Interviewer: The target is an NAD-dependent epimerase/dehydratase family protein from Pseudomonadota.

Target sequence: DPVDHPVSLYAATKKANELMAHTYSHLYGLPTTGLRFFTVYGPWGRPDMAYFSFTRAVLEGRPIQVFNHGKMKRDFTYIDDIVEGVLRVLDKPATPENAGGPPYRIFNIGNHDPVPLMDFIGCIEQALGREAIKEFLPMQDGDVPATYASTEALHRWVGFAPSTPLKDGIDRFVRWYREYHRA

Starting minibinder: QSSKIPQQRILDFFEDKEFTKEQQEQNLEALKNELIKRLKETPGAEHLIPIIENMEVIHYPKQ

Modelled complex:
């Protein structure tokens, strides 16, 4: 395919952000920790994210759209684990990885356990006691492989990696959702 | 001068290209609020709050 420009521009932009942060850390000697978050869920985020909107649709009896027959995998990371990971890196400012390098590190914060979208939907169904009405749709142009977040570097650095099982996190979110919305 | 150089900087490199810059900033603000709440509940951690308040999504220079 002779037109790779959109993918290349996205990758170049992402790399430029990391390089500028690296350069800033180098120029000023400022310990800098970059954190890569994946899908964060729990009683915190925006209502248009899938875990919110699917929960609302199931309670309201509306269909949810399930692309690629639900075979996509995603790394769902519960907000409490994100908080723990961030707090731990705050307690351990970055140091150089190499002699002469800047005090700059990047870590993934993710559950390291990508799950099929249907398992995620199933957790919501179990928590709500209702089956979702599912409208299965063909794959959009999303050929997204499983999200994966190697958290080995984070675990090695601070002795912690996210691990809340999806069922437990969804149960906590649904309980919060029902109380907040009186449903 | 009252400007303190922070002892460290935390940057948000969200890995979801489906979110707009505005959505990423909204996500970060919600996360910062939750983190600050948890820091206030943790004895001896109050000095970390300014680091979280300065947490940012890194954006390229505007063209």
């Amino acid at each position: 395919d002779p037109v790779d420009h959109p993918v290349s521009l996205y990758a170049a932009t992402k790399k430029a952000n990391e390089l500028m942060a690296h350069t800033y850390s180098h120029l000023y000697g400022l310990p800098t920790t970059g954190l890569r978050f994946f899908t964060v869920y729990g009683p915190w985020g925006r209502p248009d994210m899938a875990y919110f909107s699917f929960t609302r649709a199931v309670l309201e009896g509306r269909p949810i759209q399930v692309f690629n027959h639900g075979k996509m995998k995603r790394d769902f990371t519960y907000i409490d684990d994100i908080v723990e990971g961030v707090l731990r890196v705050l307690d351990k400012p970055a140091t150089p990885e190499n002699a002469g390098g800047p005090p700059y590190r990047i870590f993934n914060i993710g559950n390291h356990d990508p799950v099929p979208l249907m398992d995620f939907i199933g957790c919501i169904e179990q928590a709500l006691g209702r089956e979702a009405i599912k409208e299965f749709l063909p794959m959009q142009d999303g050929d997204v492989p499983a999200t994966y977040a190697s958290t080995e570097a984070l675990h090695r650095w601070v002795g912690f990696a996210p691990s809340t099982p999806l069922k437990d996190g969804i149960d906590r979110f649904v309980r919060w959702y029902r109380e907040y919305h009186r449903a | 001068q009252s400007s303190k150089i922070p002892q460290q900087r935390i940057l948000d490199f969200f890995e979801d290209k489906e979110f707009t810059k505005e959505q990423q900033e909204q996500n970060l603000e919600a996360l910062k609020n939750e983190l600050i709440k948890r820091l206030k509940e943790t004895p001896g951690a109050e000095h970390l709050i300014p680091i979280i308040e300065n947490m940012e999504v890194i954006h390229y220079p505007k063209q």

Every structure and every shift in binding here is computed, not measured.

Gain, loss or no change from p.Asn27Asp/p.Met55Tyr in the binder?

Designer: A large predicted loss, so the start remains the current lead. Binder Asn27 hydrogen-bonds to target Arg46, and binder Met55 rests against target Phe37. The variant has no reliable placement on the target, and either change could be responsible.

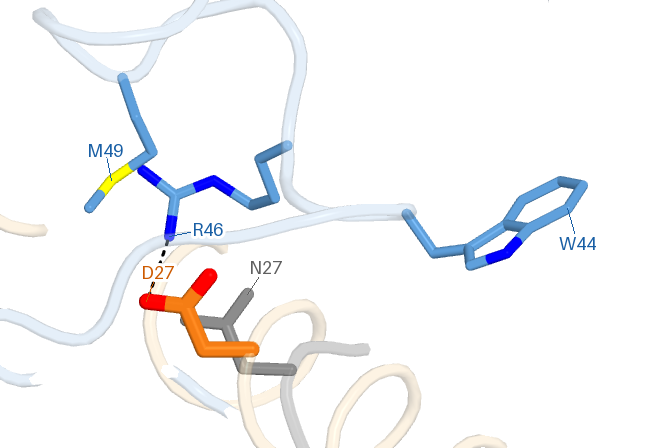
Binder change p.Asn27Asp, with the old side chain gray, the new one orange, and target Trp44, Arg46 and Met49 blue. These views use one predicted model apiece and draw its polar contacts as dashes; the text counts only contacts that most of the models share.

Interviewer: Which direction does binding move with p.Gln8Trp/p.Arg38Phe?

Designer: Downward, in the prediction, so neither is kept. Binder Trp8 still touches target Leu90 and Pro93 but lacks glutamine's hydrogen bond to the Leu90 backbone. Binder Phe38 lies against target Val83 and Leu87, giving up arginine's salt bridge to target Asp80. The binder also shifts. The added nonpolar contact may not repay the lost polar links.

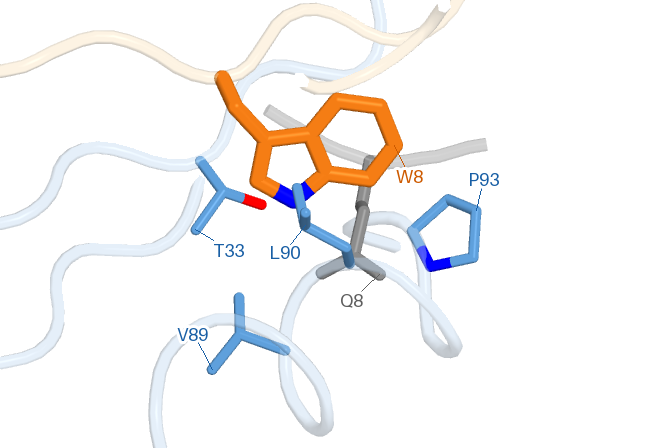
Binder change p.Gln8Trp near target Thr33, Leu90 and Pro93, with the old binder overlaid on the new pose.

Interviewer: Evaluate the effect of p.Asn27Tyr/p.Ile52Lys on affinity.

Designer: Predicted affinity falls sharply, and the pair is dropped. No dependable complex emerges. In the current lead, Asn27 bonds to target Arg46 and Ile52 helps cover target Leu90. A bulky ring at the first site or a charge at the second could be disruptive.

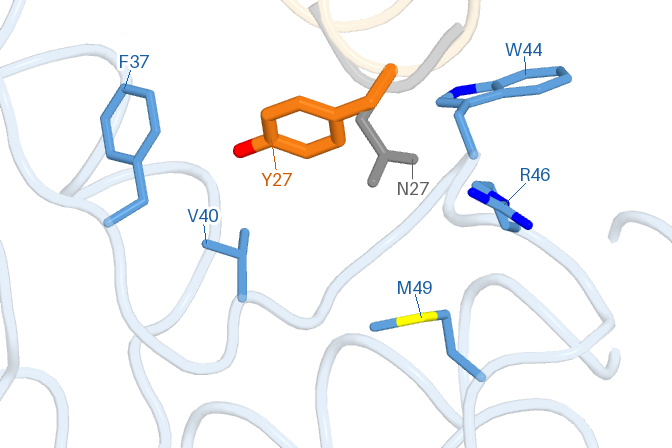
Binder change p.Asn27Tyr among target Phe37, Trp44, Arg46 and Met49.

Interviewer: Good or bad for binding: p.Leu11Arg/p.Phe14Lys?

Designer: Very bad, as modelled; the current lead stays. Binder Leu11 touches target Thr32 and pairs its backbone with target Thr33 and Leu35, while binder Phe14 only grazes target Leu35 and Phe37. Two new positive charges may unsettle this strand pairing, though the variant's position is too uncertain to tell.

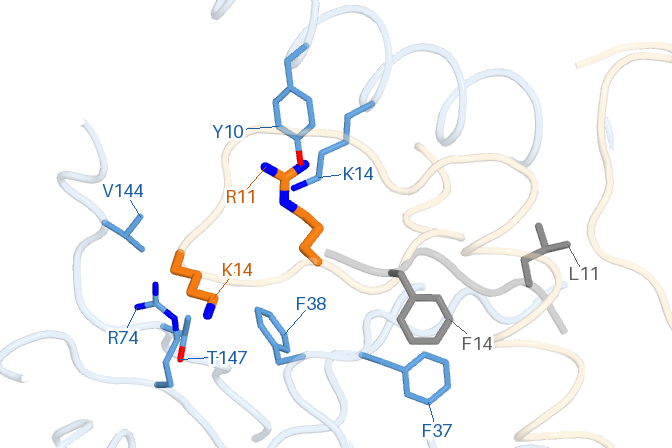
Binder changes p.Leu11Arg/p.Phe14Lys overlaid on the earlier pose, with target Tyr10, Lys14, Phe37 and Phe38.

Interviewer: Is p.Arg9Gln/p.Glu15Phe a gain, a loss or neither?

Designer: A computed loss, and it is set aside. Binder Arg9 makes backbone hydrogen bonds with target Pro31 and Thr33, whereas Gln9 meets target Leu90 instead. Binder Phe15 touches target Met49, replacing glutamate's salt bridges to target Lys14 and Arg36. Either the frayed pairing or the changed loop contacts could matter.

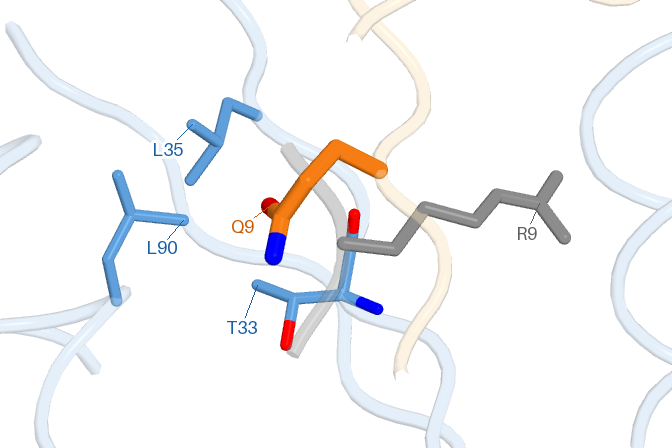
Binder change p.Arg9Gln near target Thr33, Leu35 and Leu90, with the old binder overlaid on the new pose.

Interviewer: Which way does binding go with p.Ile10Leu/p.Leu11Asp?

Designer: Steeply downward, by prediction, so both are discarded. Binder Ile10 normally sits against target Leu35 and Leu90, and binder Leu11 against target Thr32. Aspartate is charged and a poor strand former, which makes it the likelier culprit, but there is no trustworthy structure or single change to confirm that.

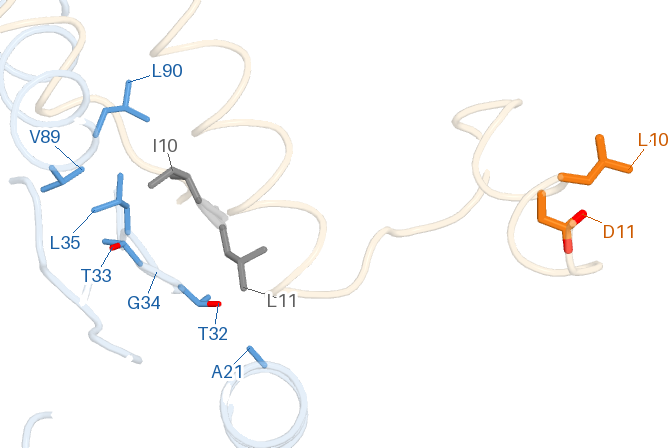
Binder changes p.Ile10Leu/p.Leu11Asp overlaid on the earlier pose, with target Thr32, Thr33, Leu35 and Leu90.

Interviewer: What does p.Glu15Lys/p.Arg38Pro do to affinity?

Designer: Expected affinity decreases greatly, leaving the current lead in place. With no credible bound arrangement, I can only infer why. Binder Lys15 would face the like charges of target Lys14 and Arg36. Binder Pro38 cannot form the salt bridge to target Asp80 and could distort the binder's first helix.

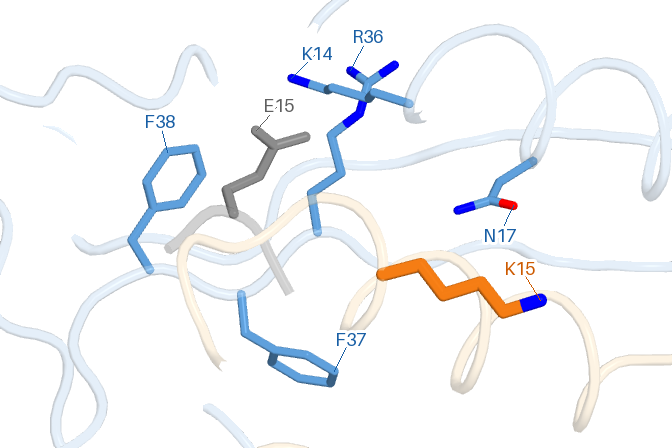
Binder change p.Glu15Lys overlaid on the earlier pose, with target Lys14, Arg36 and Phe38.

Interviewer: Is p.His59Gln good or bad for binding?

Designer: Neither, according to the prediction, and it is not adopted. Binder His59 just brushes target Asn17. Glutamine reaches target Lys14, while binder Tyr60 loses touch with target Thr13. That looks like an even trade at the periphery.

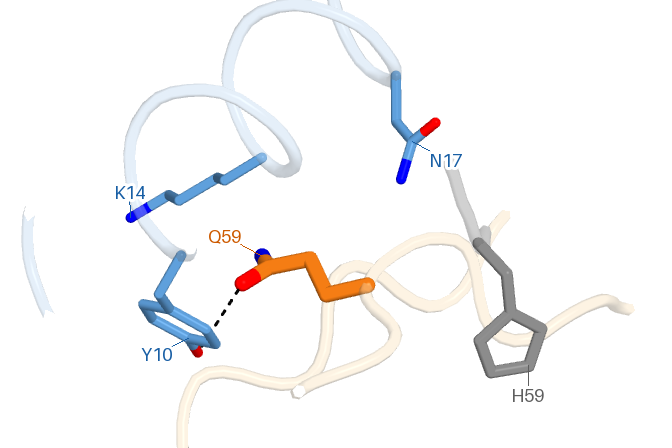
Binder change p.His59Gln near target Tyr10, Lys14 and Asn17, with the old binder overlaid on the new pose.

Interviewer: Gain, loss or no change from p.Asp12Val/p.Ala30Glu?

Designer: A predicted gain, and this becomes the current lead. Binder Val12 lies against target Phe37 as aspartate does, and binder Phe13 gains a backbone hydrogen bond to that residue. Binder Glu30 only skims target Trp44, where alanine sits snugly. Valine favors strands and suits an aromatic neighbor, so it plausibly helps, although this step does not isolate it.

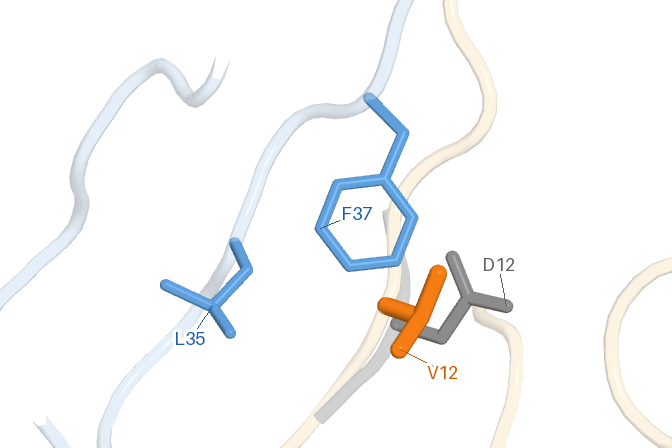
Binder change p.Asp12Val beside target Leu35 and Phe37.

Interviewer: Where does binding move with p.Leu35Ile/p.Pro61Gln?

Designer: Nowhere; the prediction stays flat and the current lead holds. Either side chain at binder position 35 meets target Val83 and Val86, as might be expected of such similar residues. Binder position 61 has no consistent partner before or after.

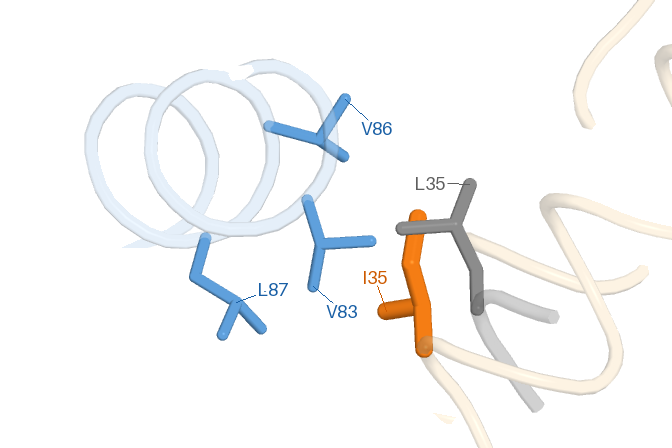
Binder change p.Leu35Ile beside target Val83, Val86 and Leu87.

Interviewer: Evaluate p.Ile10Arg/p.Leu31Glu for affinity.

Designer: Modelled affinity drops heavily, and neither change survives. Binder Ile10 contacts target Leu35 and Leu90, and binder Leu31 contacts target Phe37 and Ile82. The variant finds no convincing fit, probably because burying charges against these nonpolar residues strips away water without supplying a partner.

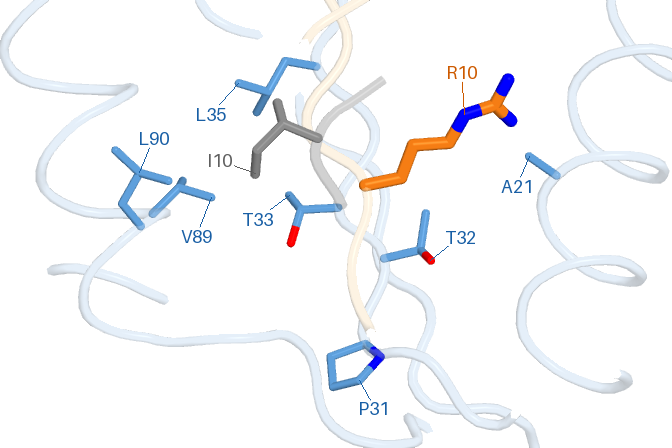
Binder change p.Ile10Arg overlaid on the earlier pose, with target Thr33, Leu35, Val89 and Leu90.

Interviewer: Good or bad for binding: p.Glu30Ala/p.Leu48Lys?

Designer: Good, as computed, and both join Val12 in the current lead. Restoring binder Ala30 recovers close contact with target Trp44. Binder Lys48 touches target Leu90, as leucine does, and adds a salt bridge to target Asp91. Lysine's greasy stem and charged tip seem suited to the rim of a hydrophobic patch, but the two contributions cannot be separated.

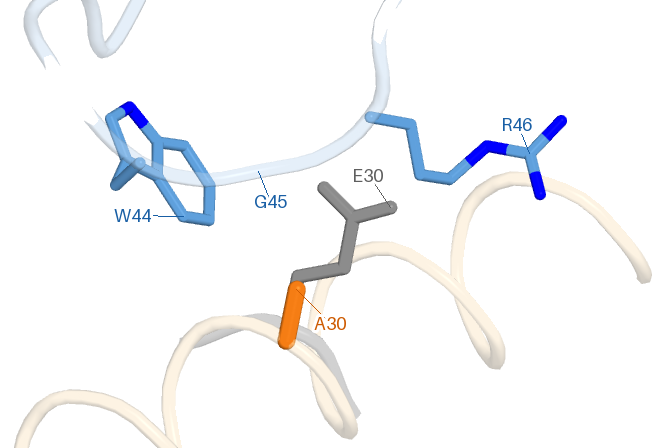
Binder change p.Glu30Ala beside target Trp44, Gly45 and Arg46.

Interviewer: Does p.Asn27His/p.Pro61Val bring a gain, a loss or no change?

Designer: No predicted change, so it is not carried forward. Binder His27 sits more fully against target Arg46 and Met49 than asparagine does, and binder Val61 keeps the contact proline now has with target Thr13. Binder Glu15 loses its salt bridge to target Arg36, perhaps offsetting any benefit.

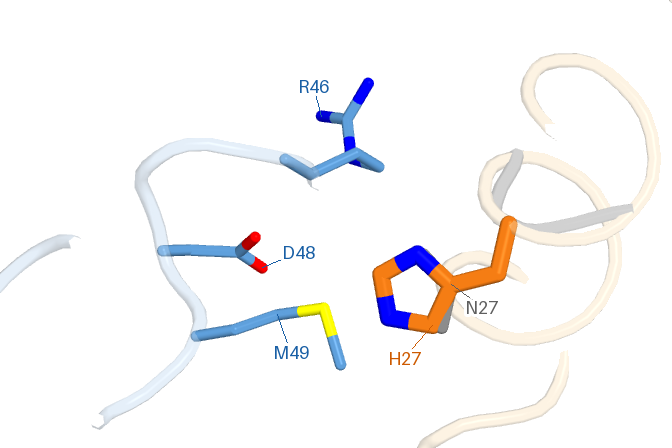
Binder change p.Asn27His near target Arg46, Asp48 and Met49.

Interviewer: Which direction does binding take with p.Asn27Glu?

Designer: It stays level in the prediction, and binder Asn27 remains. Glutamate only grazes target Val40 and Arg46, forming no salt bridge, while binder Ala30 loses contact with target Trp44. Tolerance of histidine and glutamate hints that the earlier losses involving position 27 owe more to the accompanying changes, though the substitutions and backgrounds differ.

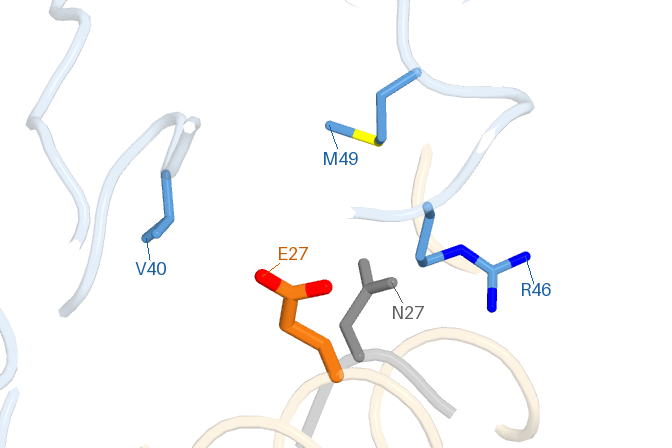
Binder change p.Asn27Glu near target Val40, Arg46 and Met49.

Interviewer: How does p.Arg9Leu affect affinity?

Designer: Predicted affinity decreases, so binder Arg9 stays. Leucine settles against target Thr33, Leu35 and Leu90, and the backbone bonds to target Pro31 and Thr33 disappear. The binder shifts, its Gln7 taking over Gln8's hydrogen bond to target Leu90. A hydrophobic residue here may pull the strand out of register.

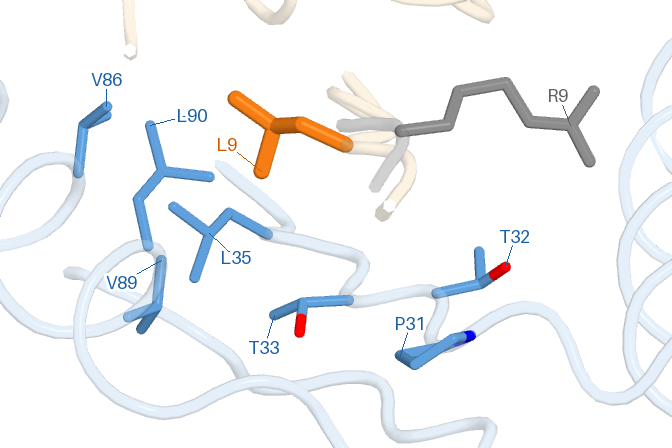
Binder change p.Arg9Leu among target Pro31, Thr33, Leu35 and Leu90.

Interviewer: Is p.Arg9Gln/p.Glu15Met good or bad for binding?

Designer: Neither good nor bad, as modelled; the current lead stands. This time binder Gln9 preserves the backbone bonds to target Pro31 and Thr33. Binder Met15 gives up the salt bridges but still lies along target Lys14, Arg36, Phe37 and Phe38, and reaches target Tyr10. Neither charge seems essential when pairing and packing persist.

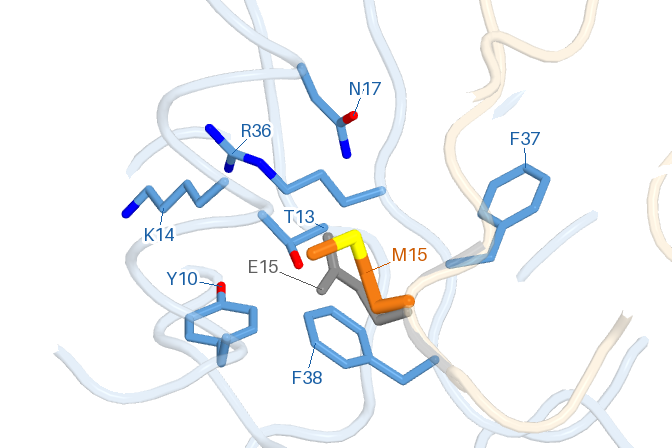
Binder change p.Glu15Met among target Tyr10, Lys14, Arg36, Phe37 and Phe38.

Interviewer: Gain, loss or no change from p.Glu34Leu?

Designer: A computed gain, making this the current lead. Binder Glu34 hardly reaches target Ile79 and Val83, whereas leucine nestles against both, probably a better match for that nonpolar helix face. Binder Arg38 also switches its salt bridge from target Asp80 to Glu84 and meets target Leu87, while binder Leu39 reaches target Leu90. Here a single change earns the credit.

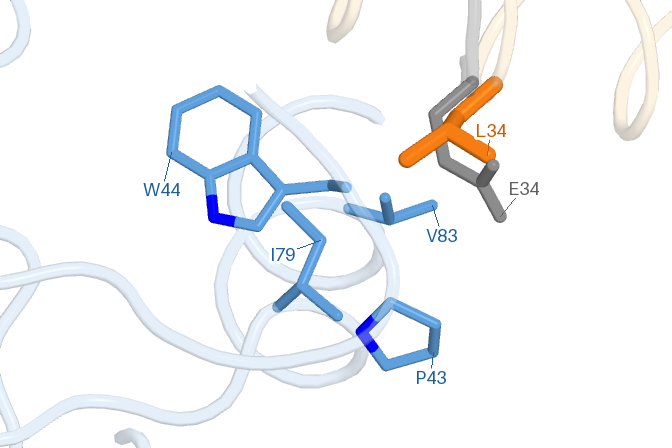
Binder change p.Glu34Leu beside target Pro43, Trp44, Ile79 and Val83.

Interviewer: Which way does binding move with p.Gln26Trp/p.Tyr60Asn?

Designer: Predicted binding holds about steady, and the pair is left out. Binder Trp26 trades a hydrogen bond to target Arg46 for one to the target Trp44 backbone and spreads along that loop. Binder position 60 moves from target Thr13 and Asn17 to Tyr10 and Lys14. Binder Glu15 also nears target Glu18, a repulsion that might cancel the added contacts.

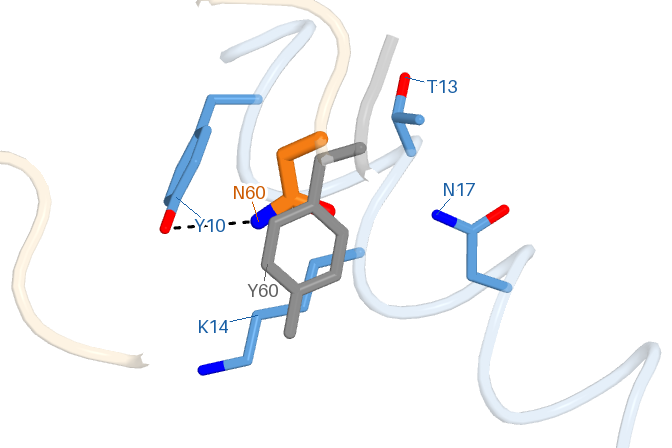
Binder change p.Tyr60Asn near target Tyr10, Thr13, Lys14 and Asn17.

Interviewer: Which design ranks best overall?

Designer: The one carrying p.Asp12Val/p.Glu34Leu/p.Leu48Lys. It is predicted to bind far better than the start, with a confidently modelled interface.

Its sequence: QSSKIPQQRILVFFEDKEFTKEQQEQNLEALKNLLIKRLKETPGAEHKIPIIENMEVIHYPKQ

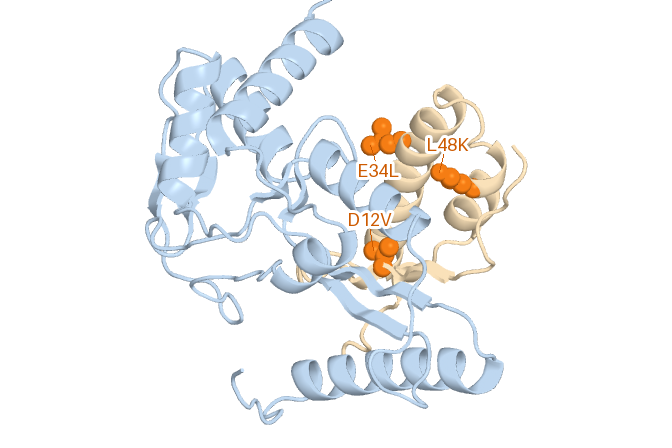
The whole final complex, with the target pale blue, the binder pale orange and side chains that differ from the start as orange spheres.

Interviewer: What does this target want from a binder?

Designer: The predictions favor a binder segment, residues 9 to 15, whose backbone pairs with the target from Pro31 to Phe37. They favor nonpolar, strand-friendly side chains at binder positions 10 to 12, and a polar residue at 9 that keeps the register. Binder position 15 appears to accept glutamate or methionine alongside target Arg36.

They also favor hydrophobic cover for the target helix from Ile79 to Leu90, supplied by binder leucines 31, 34, 35 and 39 and isoleucines 51 and 52. Long positive side chains fit the rim, where binder Arg38 and Lys48 pair with target Glu84 and Asp91. Changes at binder positions 26, 27 and 59 to 61 offer no predicted gain.

Leucine at binder position 9 is disfavored. So, on the weaker evidence of paired changes, are charges at 10, 11, 31 and 52, lysine or phenylalanine at 15, and proline at 38.